# Mutating an antibody Fv against a retrotransposon gag domain-containing protein

The target is a retrotransposon gag domain-containing protein from Dorcoceras hygrometricum, possibly just one domain of it.

Target sequence: MREMGVVISWESFRTTFHQEYTLESYYNTKEREFVNLVQGNLKVAEYARQFSSLLSYAPHVANQEWTKQSRFLRGLRPDLFQLVLAGSPSNYAEAVDRTIDI

Starting Fv, numbered sequentially along each chain: VH: QVQLKQSDAELVKPGASVKISCKASGYTFDVSVTHWVKQKPEQGLDWIGYINPEKDYTKYNEKFKDKVTLTADKSSSTASMHLNSLTSEDSAVYFCKRYDPLGNYWGQGTTLTVSS VL: DILMTQSHKFMSTSVGDRVSITCKASQDIKKYLAWYQQKPGRSPKVLIYSASSRYTGVPDRFTGSGSGTDFTLTISNVQSEDLTDYFCQQHRTLPFTFGVGTKLELK

Modelled complex:
Amino acid sequence: MREMGVVISWESFRTTFHQEYTLESYYNTKEREFVNLVQGNLKVAEYARQFSSLLSYAPHVANQEWTKQSRFLRGLRPDLFQLVLAGSPSNYAEAVDRTIDI
Amino acid sequence: QVQLKQSDAELVKPGASVKISCKASGYTFDVSVTHWVKQKPEQGLDWIGYINPEKDYTKYNEKFKDKVTLTADKSSSTASMHLNSLTSEDSAVYFCKRYDPLGNYWGQGTTLTVSS
Amino acid sequence: DILMTQSHKFMSTSVGDRVSITCKASQDIKKYLAWYQQKPGRSPKVLIYSASSRYTGVPDRFTGSGSGTDFTLTISNVQSEDLTDYFCQQHRTLPFTFGVGTKLELK
């Protein structure tokens, strides 16, 4: 075992391994936050911002227009949900725009 | 693909009541609404109201609130419009329109004729 | 209630032409204007939503423009199948309201 070469390689391995586990844990936490996200007491703009921010951690939602739109709408407060739904938004972007414009 | 089938044309007498149905085949979403629209020849279109079956939530155009009752049966995917105290002014083609995140779908229309 | 006015009940055109159908709202509806096409005996078909967004499957010769109170549906390179009725509808404020329609006819 070459002392300095192995030590540097071993430390490089540990650092890389720790970074990958930390990144995976971060992504799992963010995906769980997305799954649990609802408007609740959030202002409309803040709900929309958090939803958009968390989408990148849920690619199977972000890549399906109808899923993305449905998840966004279902998280709205009931009174706002009905008003946005009445306008028949044709995609996620329109659903977000209509929500903000109310 | 969602299809909407409306009940057959109706010929009824003044003063009667009628129920027009709109059955959806295909997907069921908890994020959906069914709108109702009245179309008279040469008078264009009037929005009647909508119903969300998941929440039993209805909203009516004020000009129809005393004429129309909207209901939905989630188990059969059927929305219905009840019209009461019919007069010749109620003679029209009535459409249901379903909205969900996949699209907007129109029924074929139901012709209602109110004649003595 | 928001009144939707289509100033021309009939408009004449020829196949291959460009035609513009107008719609005016009595109040600011921002971008929340839809355009429908309806052929005789058929259900309405949505062409444009949110003033300018083309619905899936609608040919690119149909273009919506405008905001606020003044809106336009433009049909470029008119085809024979386009010679039918067109309605605007505001979808901002309940009750939703429609224009009375414009019928596009062969010149």

None of these binders has been made or tested, and every structure and binding effect described here is a prediction.

## Heavy-chain L102→G

Heavy-chain L102, in CDR-H3, rests against the target's W66. Replacing it with glycine is predicted to be neutral for binding. Glycine only grazes W66, so the leucine contact seems to contribute little. The starting design stands.

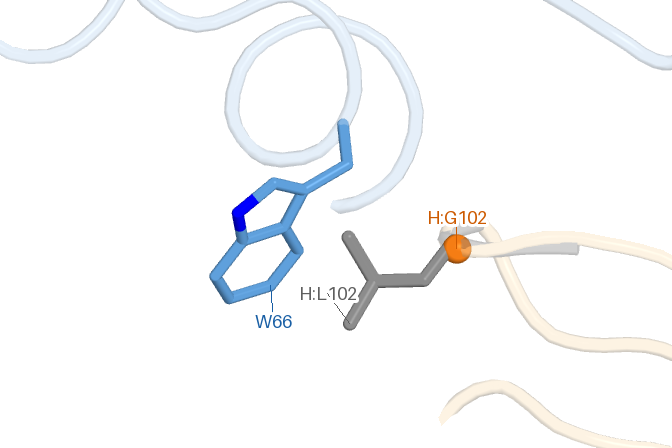
Heavy-chain L102→G beside the target's W66, with the old side chain gray, the new one orange and the target's residues blue. Dashes in these pictures mark polar contacts in a single prediction; the text goes by what most predictions agree on, which may be fewer bonds.

## Heavy-chain Y57→H

Heavy-chain Y57, in CDR-H2, lies against the target's Q82. With histidine in its place, the binder is predicted to outperform the starting design, and this variant becomes the best design so far.

Histidine still meets Q82, while heavy-chain Y50 loses its hydrogen bond to the Q82 backbone. A smaller polar ring may suit a glutamine neighbor, but the contacts do not explain the gain.

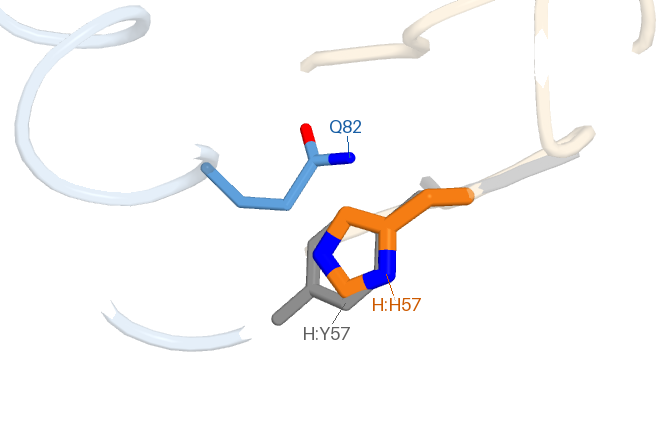
Heavy-chain Y57→H beside the target's Q82.

## Light-chain S50→D

Light-chain S50, in CDR-L2, hydrogen-bonds to the target's E94. The mutation to aspartate comes out as affinity-neutral in the prediction and is not kept.

The hydrogen bond gives way to a close approach of like charges, which would normally cost something. Meanwhile, heavy-chain P101 gains contact with target S70 and heavy-chain V31 loses contact with target L85. Why the repulsion is tolerated is unclear.

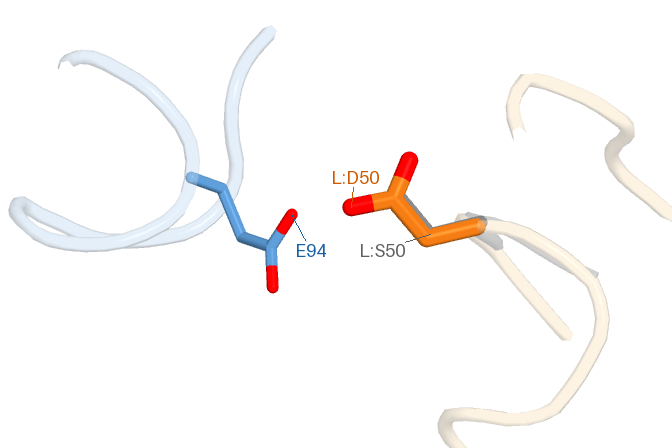
Light-chain S50→D beside the target's E94.

## Heavy-chain S32→A

Heavy-chain S32, in CDR-H1, just brushes the target's L85. Changing it to alanine loosens the binder's predicted hold, so serine stays. Alanine brushes L85 in much the same way, leaving no obvious explanation at the interface.

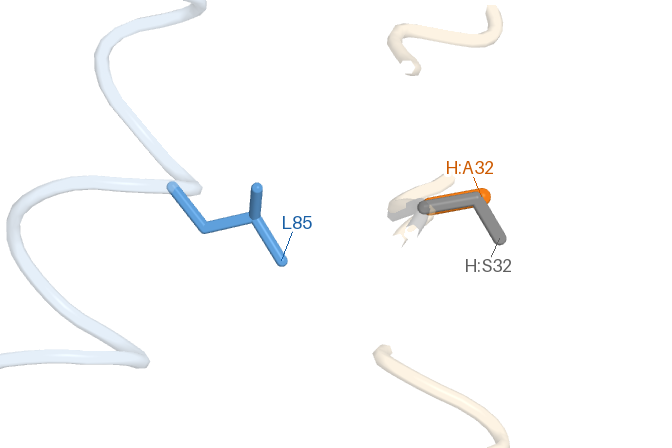
Heavy-chain S32→A beside the target's L85.

## Heavy-chain K55→N

Heavy-chain K55, in CDR-H2, has no consistent contact with the target in the best design so far. Asparagine here is predicted to benefit binding, and it is carried forward with heavy-chain H57.

The new side chain makes only glancing contact with target Q82. Removing a long, charged side chain that lacks a partner may help, though no substantial new contact accounts for the result.

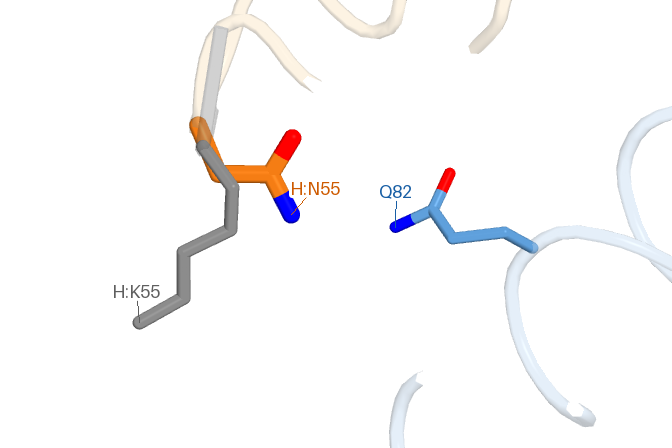
Heavy-chain K55→N beside the target's Q82.

## Heavy-chain L102→R

Heavy-chain L102 still rests against the target's W66. With arginine there, the binder is expected to match the best design so far, and leucine is retained.

Arginine also lies against W66. Elsewhere, light-chain H91 gains a hydrogen bond to target R98, the light-chain R92 backbone loses one to it, and light-chain Y49 parts from target E94. Since glycine is tolerated too, this position appears undemanding.

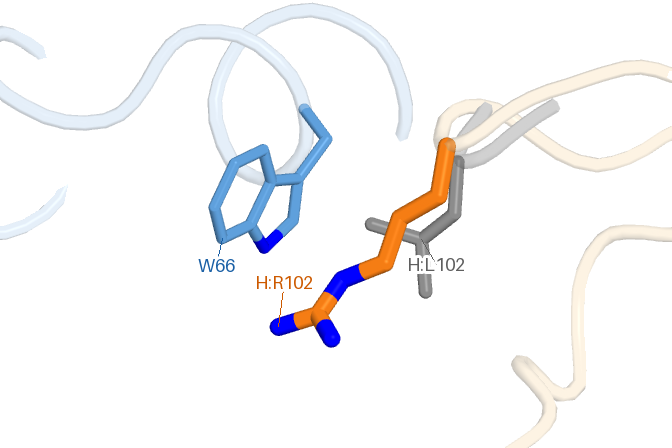
Heavy-chain L102→R beside the target's W66.

## Heavy-chain S32→A with N55 present

Heavy-chain S32, still skimming the target's L85, is changed to alanine in the design that now carries heavy-chain N55. This time the mutation is predicted to be affinity-neutral, and it is not adopted.

Alanine again skims L85, and heavy-chain V31 picks up contact with target L73. The earlier penalty may depend on the surrounding sequence or reflect variation between predictions.

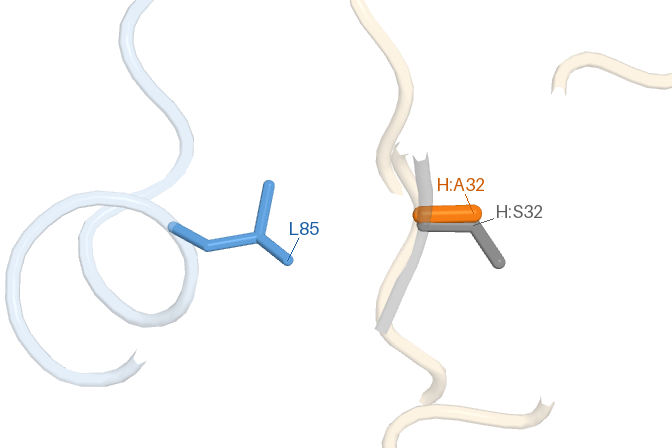
Heavy-chain S32→A beside the target's L85.

## Heavy-chain N52→P

Heavy-chain N52, in CDR-H2, sits against the target's Q82 and hydrogen-bonds to it. Proline makes the predicted hold far looser and is discarded.

Proline still touches Q82, as heavy-chain Y50 now does, but its side chain cannot hydrogen-bond. Heavy-chain N104 gains a hydrogen bond to target S88, while light-chain K30 and F96 lose contact with target D101 and G87, respectively. The missing bond to Q82 and proline's restricted backbone probably both contribute.

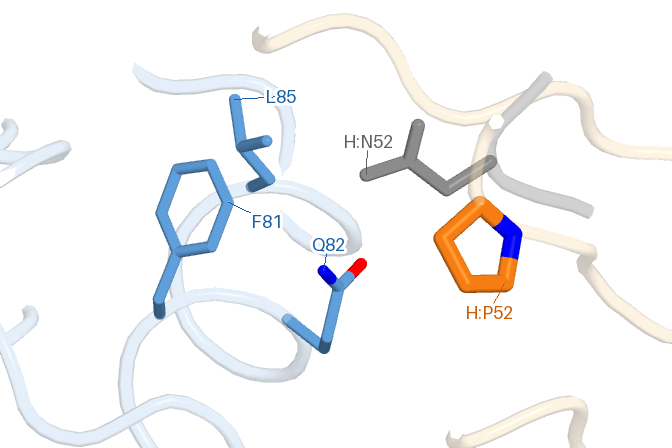
Heavy-chain N52→P with the target's F81, Q82 and L85.

## Light-chain L94→I

Light-chain L94, in CDR-L3, has only marginal contact with the target's L83. Isoleucine is predicted to be neutral for binding, so leucine remains.

Isoleucine has no lasting target contact, which suggests a peripheral position. The hydrogen bond from heavy-chain K97 to target S88 also disappears, as does the contact between light-chain F96 and target G87, at no evident cost.

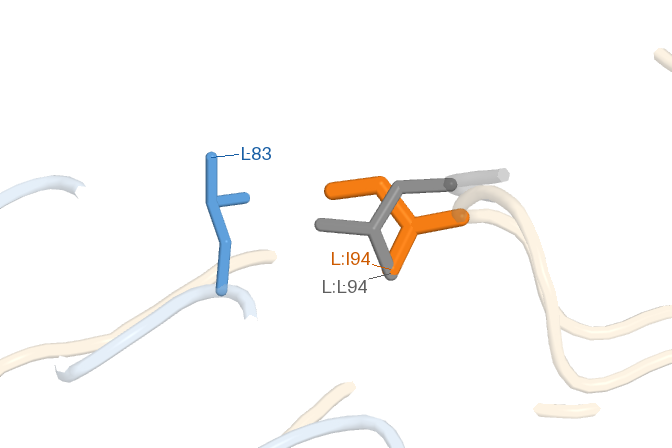
Light-chain L94→I beside the target's L83.

## Light-chain F96→L

Light-chain F96, in CDR-L3, lays its ring against the target's A86 and G87. With leucine in place, the binder is predicted to fall far short of the best design so far, and the variant is dropped.

No reliable binding pose emerges, so its contacts cannot be read. Alanine and glycine leave the helix backbone exposed, and a flat ring may cover that surface better than a branched side chain.

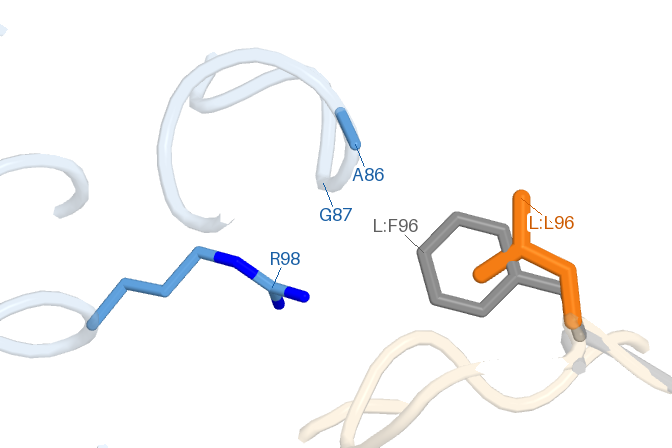
Light-chain F96→L, overlaid on the earlier design's pose, with the target's A86, G87 and R98.

## Light-chain F96→W

Here light-chain F96, the partner of target A86 and G87, becomes the larger tryptophan. The prediction marks this as affinity-reducing, and phenylalanine stays.

Tryptophan lies against target S88 instead. Heavy-chain H35, the heavy-chain P101 backbone and light-chain H91 gain hydrogen bonds to target S88, Q69 and R98, respectively. Heavy-chain K97 and Y99 lose theirs to target S88 and the P89 backbone, and heavy-chain F29 leaves target S70. The larger ring seems to fit only by rearranging the interface.

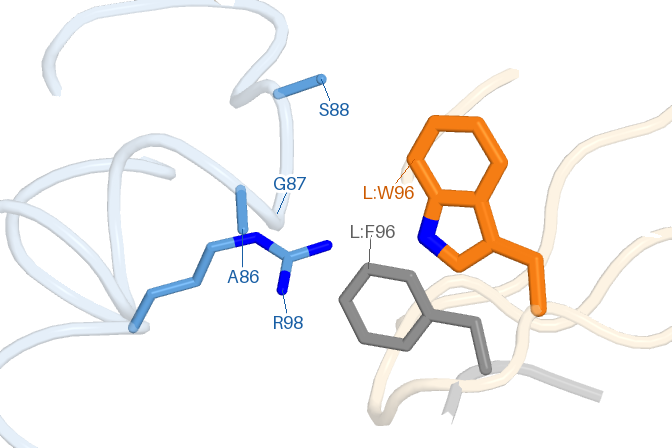
Light-chain F96→W with the target's A86, G87, S88 and R98.

## Light-chain F96→S

This variant swaps the light-chain F96 ring over target A86 and G87 for a small, polar serine. The computed hold is far looser, and the mutation is rejected.

Serine makes no stable target contact. Heavy-chain N52 and K97 lose their hydrogen bonds to target Q82 and S88, and although other residues form new ones, these apparently cannot replace the ring. Taken together, the substitutions suggest that both aromatic shape and size matter here.

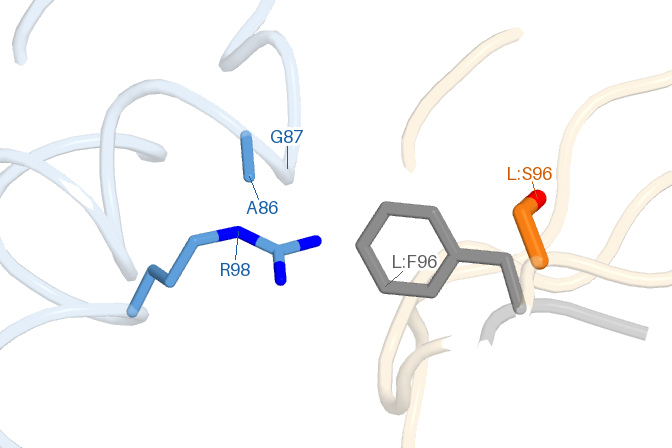
Light-chain F96→S with the target's A86, G87 and R98.

## Heavy-chain S32→G

Heavy-chain S32, at the fringe of the target's L85, now becomes glycine. This is predicted to be detrimental to binding, so serine is kept.

The faint L85 contact persists and offers no explanation. Serine may help shape CDR-H1, a role that alanine fills inconsistently and flexible glycine fills poorly.

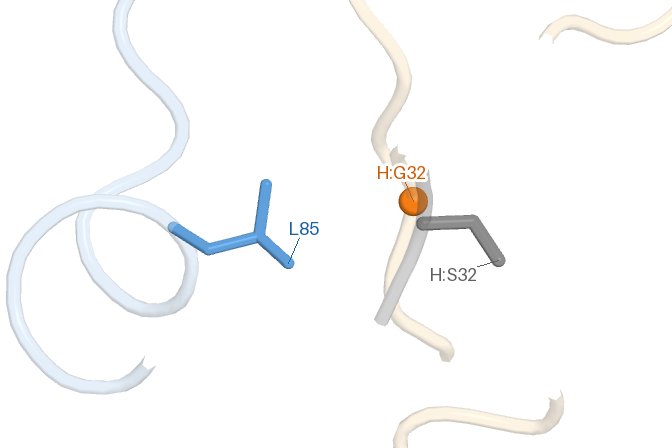
Heavy-chain S32→G beside the target's L85.

## Light-chain H91→S

Light-chain H91, in CDR-L3, hydrogen-bonds through its backbone to the target's R98. With serine there, the binder is predicted to outperform the best design so far and takes its place.

Serine keeps the backbone bond and adds a side-chain bond to R98. Light-chain R92 trades its backbone bond to R98 for contact with target D101 and a hydrogen bond to the D101 backbone, while light-chain Y49 leaves target E94.

Histidine also bonds to R98 in some variants that bring no gain, so the added bond is probably not the whole story. The smaller side chain may let the loop settle more comfortably against this helix.

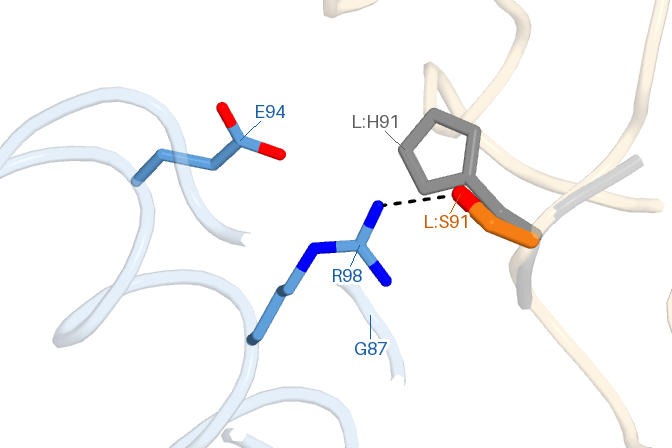
Light-chain H91→S with the target's G87, E94 and R98.

## Light-chain Y49→A

Light-chain Y49, a framework residue, leans on the target's S90 and hydrogen-bonds to its N91. Alanine is predicted to be affinity-neutral and is not carried forward. It scarcely reaches S90 and loses the hydrogen bond, suggesting that these loop contacts are dispensable.

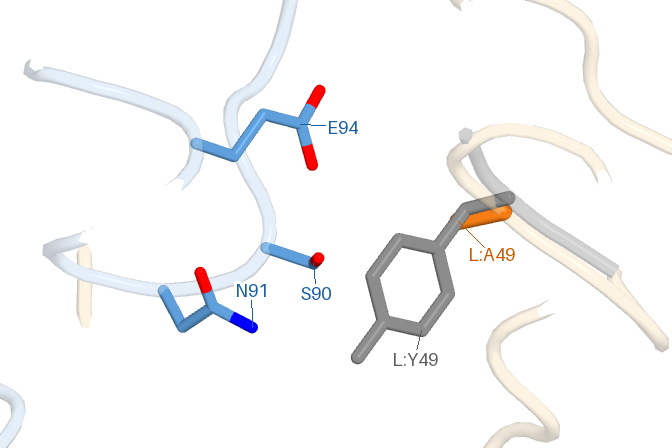
Light-chain Y49→A with the target's S90, N91 and E94.

## Heavy-chain N104→Q

Heavy-chain N104, in CDR-H3, lightly touches the target's S88 and S90. Glutamine leaves the predicted hold neither tighter nor looser, so asparagine stays. The longer amide finds no regular partner on the target, and there was probably little contact to lose.

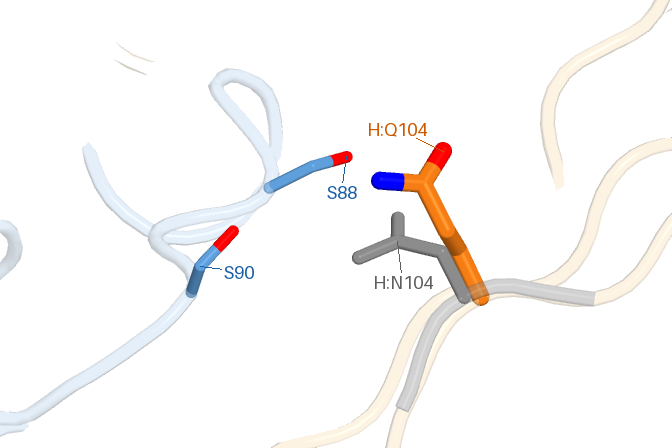
Heavy-chain N104→Q with the target's S88 and S90.

## The resulting design and what the target favors

The best design overall carries heavy-chain Y57→H, heavy-chain K55→N and light-chain H91→S. It is predicted to bind far better than the starting design, with moderate confidence in the modelled interface.

Final sequence: VH: QVQLKQSDAELVKPGASVKISCKASGYTFDVSVTHWVKQKPEQGLDWIGYINPENDHTKYNEKFKDKVTLTADKSSSTASMHLNSLTSEDSAVYFCKRYDPLGNYWGQGTTLTVSS VL: DILMTQSHKFMSTSVGDRVSITCKASQDIKKYLAWYQQKPGRSPKVLIYSASSRYTGVPDRFTGSGSGTDFTLTISNVQSEDLTDYFCQQSRTLPFTFGVGTKLELK

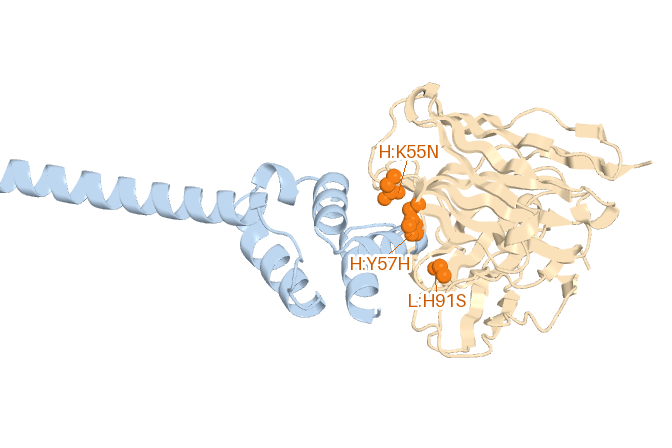
The final complex, with the target pale blue, the binder pale orange and the side chains that differ from the start as orange spheres.

The predictions favor phenylalanine at light-chain 96, covering target A86 and G87. Around target Q82, they favor compact polar residues: asparagine at heavy-chain 52 and 55, and histidine at heavy-chain 57. At target R98, they favor a small hydrogen-bonding serine at light-chain 91.

Other modelled contacts persist from start to finish, though no mutation tests them. Heavy-chain Y99 spans target Q69, L85, S88 and P89, and light-chain Y32 engages target D97, R98 and D101. Complementary charges pair heavy-chain D30 with target R74 and light-chain K31 with target D97.

Heavy-chain 102 and 104 and light-chain 49, 50 and 94 tolerate the substitutions tried without gaining from them. The predictions argue against proline at heavy-chain 52, against glycine and less consistently alanine at heavy-chain 32, and against making the side chain at light-chain 96 either smaller or larger than phenylalanine.